# Side-chain replacements in a minibinder against fungal cytidine deaminase

A tyrosine on one strand of this fungal cytidine deaminase offered both a ring to pack against and a hydroxyl for hydrogen bonding. Beside it lay a floor of small residues, bordered by aromatic side chains and charged loops. A 77-residue helical minibinder was modelled against this site.

Target sequence: MEDSDEEEEKRGRGTGPYSKFRVGCAVLTRDGRYVQGANIENAAYPVGLCAERVALSTAAVEGARPGDIRAVAIAADASTPTSPCGMCRQFINEFATATTPIIMFDKEGKWVVMTVEQLLPMGFGPDQLRRSDDAAAAMRD

Starting binder sequence: DKKERIEKIIKNLNEFAKEVEKNLKDEEYKNEVKAIAKKASKRLKKMADSDDDGFIFLLMAIIFLKIGEYLLDELEQ

The two are predicted to dock like this:
Amino acid sequence: MEDSDEEEEKRGRGTGPYSKFRVGCAVLTRDGRYVQGANIENAAYPVGLCAERVALSTAAVEGARPGDIRAVAIAADASTPTSPCGMCRQFINEFATATTPIIMFDKEGKWVVMTVEQLLPMGFGPDQLRRSDDAAAAMRD
Amino acid sequence: DKKERIEKIIKNLNEFAKEVEKNLKDEEYKNEVKAIAKKASKRLKKMADSDDDGFIFLLMAIIFLKIGEYLLDELEQ
């Protein structure tokens, strides 16, 4: 059975039973799909999943590859636009490009737009790993 | 109050849409952004009268992403 946008809206997606802090995320893939995620809390708080990683993991399982994320939007129950944590910045960096816009909103809709490069300057990603592997291979001979 | 918060969200949504419109050269794309913002404002107003606030941030994320899509360089070739 196919879910509709209307049914997704009705179900409520936040799983913040402990803190009641809610975050929503949507990512746009290069093939034009919108993939959503919400934060998933755990009783052991450090085990919880950020909305960003839920959305990106879902996109990856559905076929997204590095470079396929064109834009990211994040809305949080906070009094200022909430930026992704360091692990989420690295996760975004894997699938997006340096110029991909990250659009952040607070609970009242105030916004900030930054690029992946602004959020994670000199980030480590697929290109950096390939360059490292090439250098190591050249030195072996 | 949730109703007041949603009105602030709508205000900021419209400000975001106007900022995106400034960067567009094509009048048709500007009209598309306006239409998305108008439709989104109506959906948010309906939510103000609802008990279901569990997906407000998901809804905000998707709405702002649909408008923010017009920030991508390939639309301005």

All structures and binding effects were computed, and only experiments could confirm them. Each trial made its replacements together in the current lead, initially the starting binder. Residues belong to the binder unless assigned to the target.

## Helix 3 and the strand floor

Trial 1 introduced L59M+M60D+K66R, which was predicted to leave binding about the same. D60 gave up the methionine's contact with target A75, R66 rested on target Y34 as the lysine had, and position 59 contributed little in either form. These contacts seemed tolerant of some change, and the starting binder remained the lead.

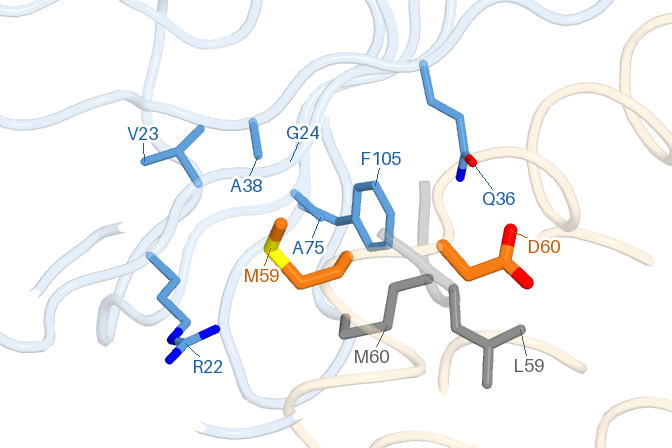
M60D and L59M near target A75 and Q36, with old side chains gray, new ones orange and target residues blue. The close-ups each come from a single predicted structure, whose polar contacts are dashed; the text counts only contacts that most of the models share.

In trial 2, the sequence containing F16I+L58K+E69D was predicted to bind far more loosely. I16 kept target W111 but lost target I103, while D69 preserved the hydrogen bond to target Y34. K58 reached the backbone of target G12, yet put a charge where leucine had covered target G24, Q36 and A38, a plausible cost.

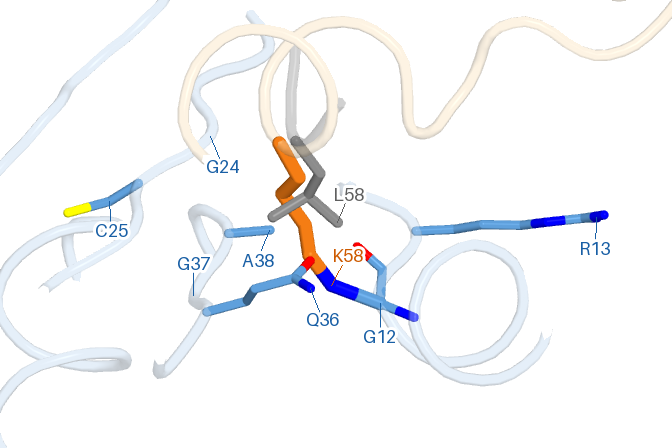
L58K among target G12, G24, Q36 and A38.

With R5F+G54E+F64Y in trial 3, the modelled hold on the target was essentially unchanged. F5 settled against target K107, Y64 added target W111 and a hydrogen bond to the backbone of target G109, and E54 only grazed the surface. The backbone bond from I9 to target E108 disappeared, perhaps offsetting these gains. The set was not kept.

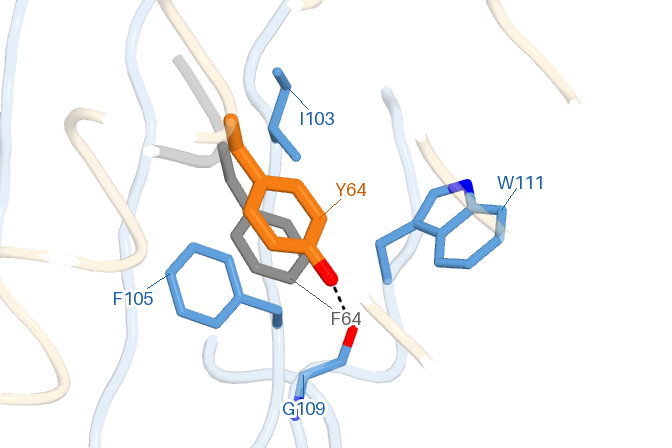
F64Y beside target F105, G109 and W111.

Predicted affinity after E15M+F16V+F57K, in trial 4, stood far below that of the current lead. No reliable pose emerged, so the cause was uncertain. E15 and F16 had both touched target W111, and F57 had lain among target R22, A75, A76, D77 and K107. Removing both rings probably sacrificed much of that packing.

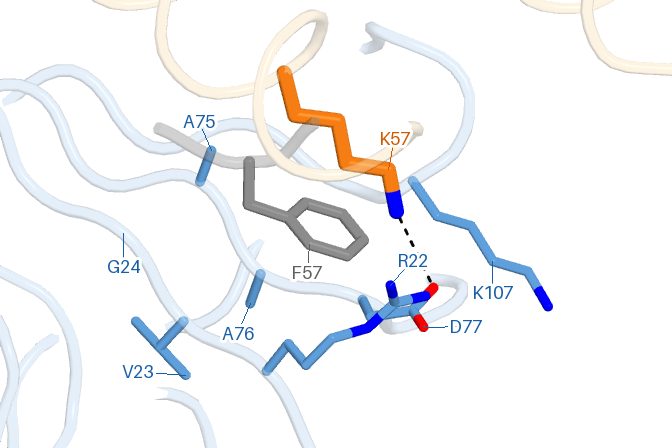
F57K with target R22, A75, D77 and K107.

## The loop around target K107 and its neighbours

Trial 5 introduced D52Y+M60R, which worsened predicted binding. Y52 merely brushed target R11 and G12. R60 exchanged packing on target A75 for hydrogen bonds to the backbone of target D106 and K107, while F57 lost target K107 and A61 lost target C25. The arginine may have disturbed its neighbours' seating.

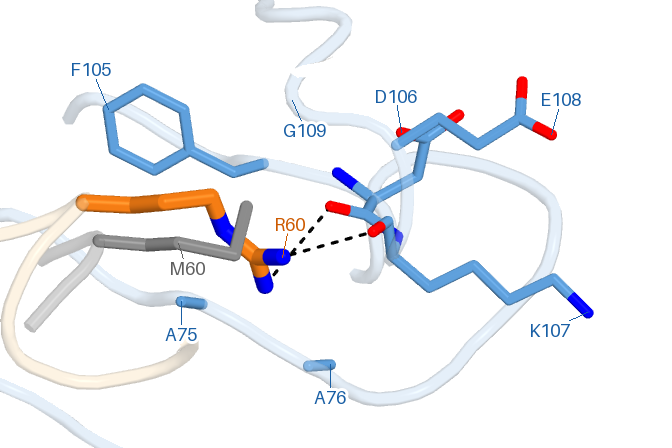
M60R near target A75, D106 and K107.

In trial 6, the sequence containing I9Q+K42E was predicted to bind more tightly, and it became the current lead. Q9 retained the isoleucine's contacts with target E108 and added a hydrogen bond to the backbone of target K107, a natural partner for an amide. E69 and D73 also formed salt bridges with target R70. Position 42 stayed clear of the target, making Q9 the likelier contributor, though it was not tested alone.

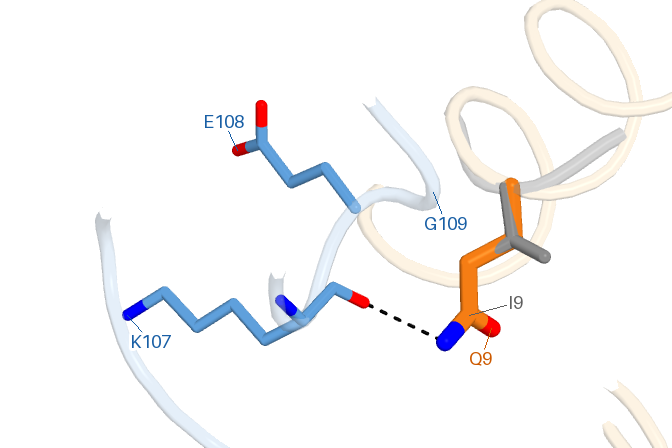
I9Q beside target K107, E108 and G109.

With M60Y+F64M+L72D in trial 7, the computed hold loosened sharply, and the binder could not be placed with confidence. M60 had packed on target F105, F64 on target F105 and W111, and L72 on target R70. Rearranging the aromatic packing and charging a nonpolar position could each have been responsible.

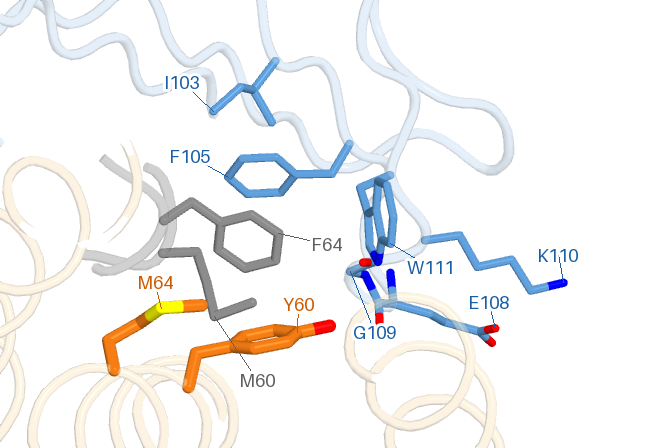
F64M and M60Y, laid onto the earlier design's pose, near target I103, F105 and W111.

Predicted affinity after N12L+I62T+E76S, in trial 8, fell below that of the current lead. L12 packed on target F105 and W111 but could not make the asparagine's hydrogen bond to the backbone of target E108. S76 gave up salt bridges with target R30 and R70. T62 gained contacts with target Y34 and Q36, apparently too little to compensate.

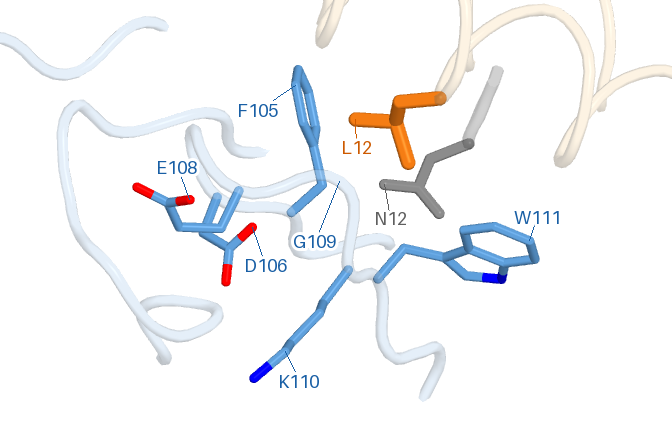
N12L among target F105, E108, G109 and W111.

## The face around target Y34

Trial 9 introduced F55A+E69W+D73E, which weakened predicted binding. A55 no longer reached target E9, G12 or R13. W69 still touched target L28 but lost the glutamate's hydrogen bond to target Y34 and salt bridge with target R70. E73 also let go of that arginine despite keeping its charge, suggesting that geometry mattered too.

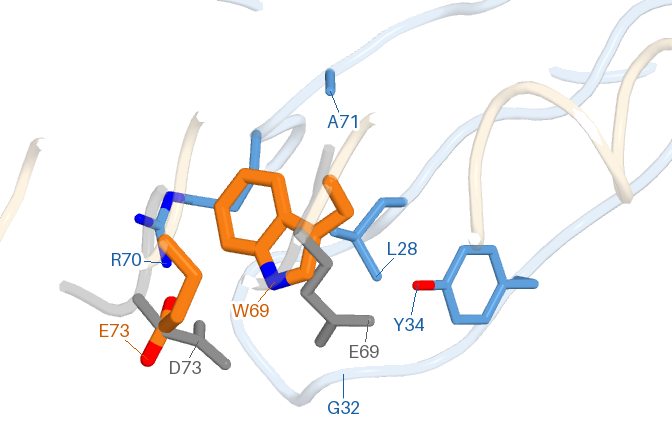
E69W and D73E near target L28, Y34 and R70.

In trial 10, the sequence containing A61E+L65Y+D73K was predicted to bind much more loosely, in a different pose. A61 had sat against target A73, and L65 had covered target A26, V27, Y34 and A71 through A73. E61 and Y65 retained none of this, probably being too large or polar for the floor. K73 removed a salt bridge with target R70.

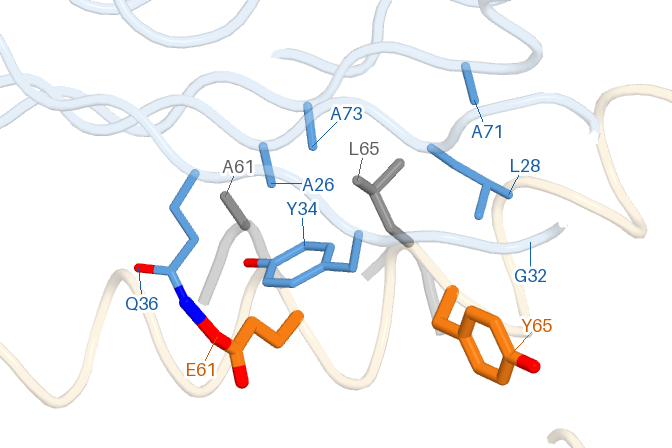
L65Y and A61E with target A26, Y34, A71 and A73.

## The aromatic patch at target F105 and W111

With F16N+L59F in trial 11, the modelled hold loosened. N16 still touched target W111 and even hydrogen-bonded to it, but a small amide probably covered the indole less well than a phenyl ring. F59 found no lasting partner, and Q9 lost its main-chain bond to target E108.

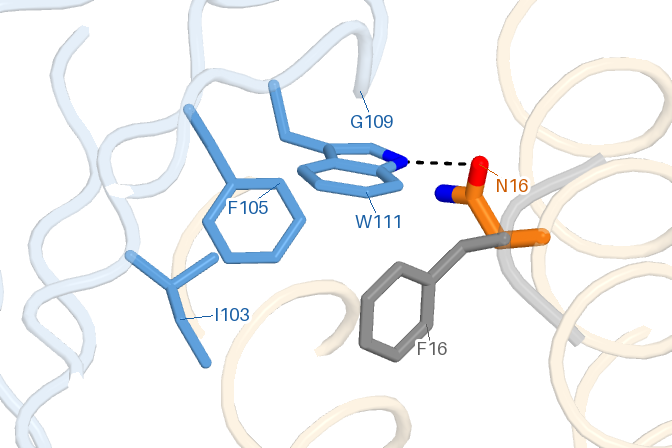
F16N near target I103, F105 and W111.

Predicted affinity after E4K+R5F+F64Y, in trial 12, stood above that of the current lead, and all three were carried forward. F5 packed on target K107, replacing an arginine that had lain near the like-charged target R22. Y64 kept target F105 but not W111, F16 gained target F105, and N12 moved its hydrogen bond from target E108 to K107. K4 made no stable contact. R5F+F64Y had brought no net gain in trial 3, so any benefit seemed to depend on the surrounding sequence.

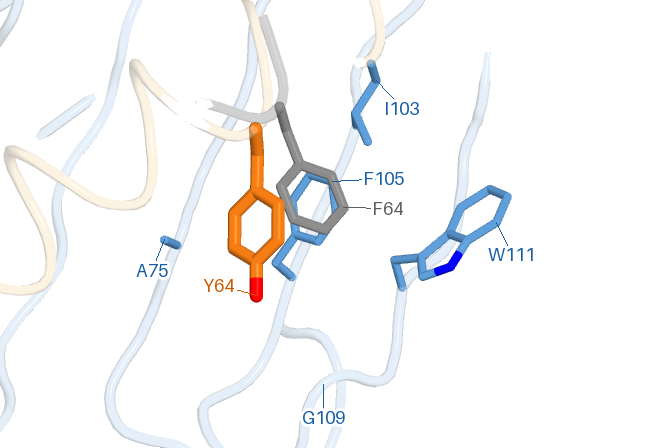
F64Y with target I103, F105 and W111.

## The strand floor and its borders

Trial 13 introduced L65T+D73N, which greatly worsened predicted binding and left no trustworthy pose. L65 had spanned target A26 through L28, Y34, A71 and A73, a nonpolar patch that a short, polar threonine would probably fill poorly. N73 also lacked the charge that had paired with target R70.

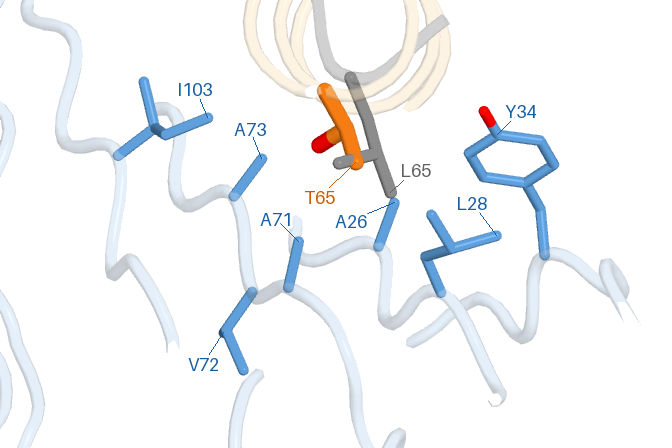
L65T among target A26, L28, Y34 and A73.

In trial 14, the sequence containing K2H+A61V+L72P was predicted to bind far more weakly, and its pose shifted. Position 2 stayed off the target. A61 had fitted against target G24 and C25, whereas the bulkier V61 met target C25, A26 and F105. P72 largely withdrew from target P101 and may have distorted helix 3.

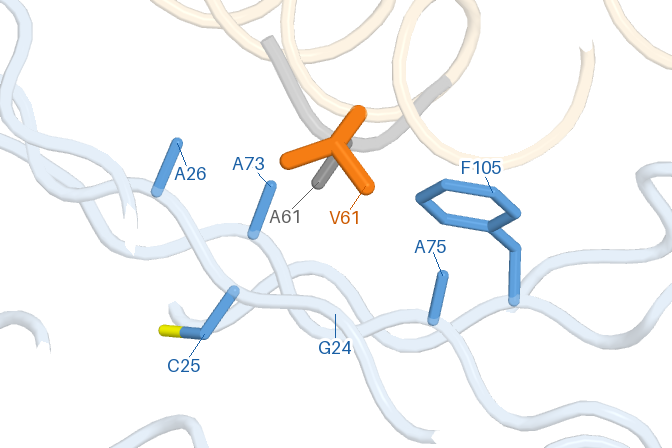
A61V over target G24, C25, A26 and F105.

With F55Y+F57Y in trial 15, the computed hold loosened. Neither residue at position 55 made a persistent contact. Y57 kept all the phenylalanine's partners and added a hydrogen bond to target D77, so the contacts did not explain the decline.

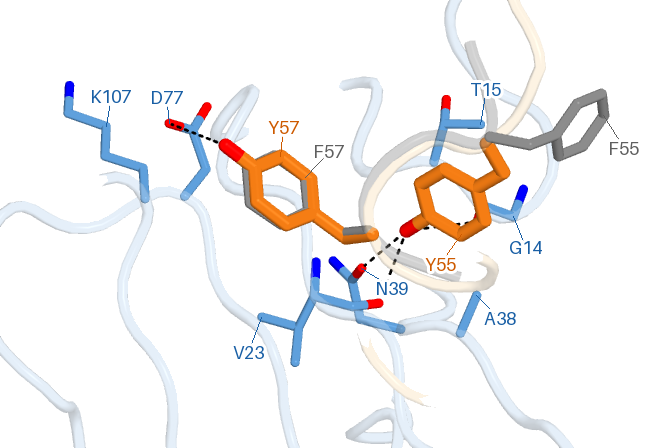
F57Y and F55Y near target T15, V23, D77 and K107.

Predicted affinity after Q9E+K66A+L72F, in trial 16, lay far below that of the current lead, with no dependable pose. Q9 had hydrogen-bonded to the backbone of target K107, K66 had packed on target Y34, and L72 on target P101. Glutamate cannot donate the amide's hydrogen bond, alanine has little reach and phenylalanine needs more room, but these effects could not be separated.

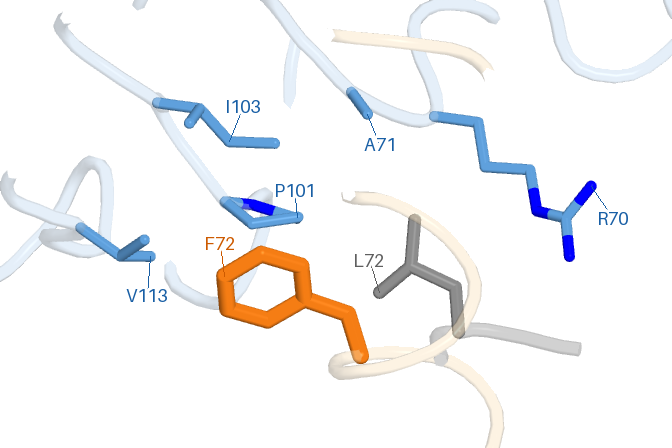
L72F near target R70, P101 and I103.

## Helix 3 and the preceding loop

Trial 17 introduced E32K+G54D+I62L, which improved predicted binding and became the current lead. L62 kept the isoleucine's partners, target A26, Y34 and Q36, while position 32 remained away from the interface. D54 reached target G14, F55 settled on target G14 and T15, and E19 met target W111. Better seating of the loop was one possible explanation.

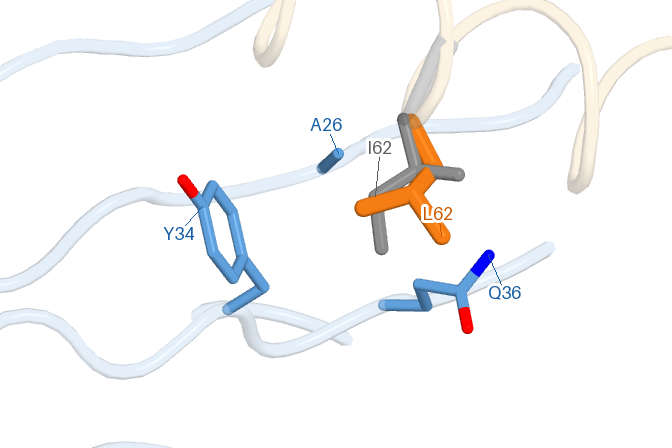
I62L against target A26, Y34 and Q36.

In trial 18, the sequence containing F5Y+D53K+Y64I was predicted to bind far more loosely. Y5 traded packing on target K107 for a hydrogen bond to target D77, and I64 touched target I103 and F105 without an aromatic ring. K53 lost the aspartate's salt bridge and backbone bond with target R22, and D54 and F55 left target G14 and T15. The charge reversal may have unseated the loop.

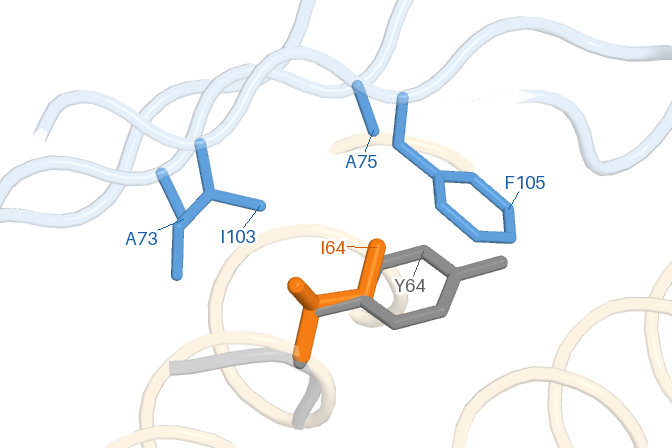
Y64I with target A73, A75, I103 and F105.

## What the predictions favored

The best design was that of trial 17, carrying E4K+R5F+I9Q+E32K+K42E+G54D+I62L+F64Y. It had a confidently modelled interface and was predicted to bind far better than the starting binder.

Final binder sequence: DKKKFIEKQIKNLNEFAKEVEKNLKDEEYKNKVKAIAKKASERLKKMADSDDDDFIFLLMALIYLKIGEYLLDELEQ

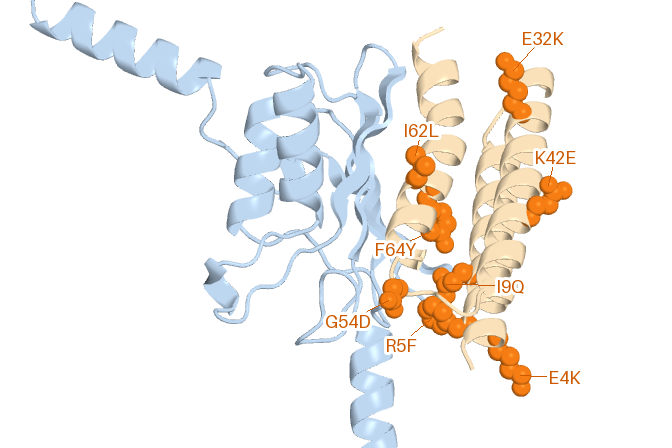
The final complex, with the target pale blue, the binder pale orange and side chains differing from the start as orange spheres.

Because replacements came in groups, preferences at single positions remained inferences. The predictions favored a nonpolar face on helix 3: phenylalanine at 57 between target R22 and K107, a small alanine at 61 over target G24 and C25, and leucines at 58, 62, 65 and 72. Rings at 16 and 64 suited the patch around target F105 and W111, and phenylalanine at 5 lay against target K107.

At the rim, they favored amides at 9 and 12 for the backbone of target K107, aspartate at 53 for target R22, and acids at 69, 73 and 76 for target R70, with E69 also bonding to target Y34. They disfavored charge or added bulk over the strand floor, proline within helix 3, and removal of the rim's acids or the central rings. An extra hydrogen bond was not enough to improve predicted binding, especially when existing packing or salt bridges were lost.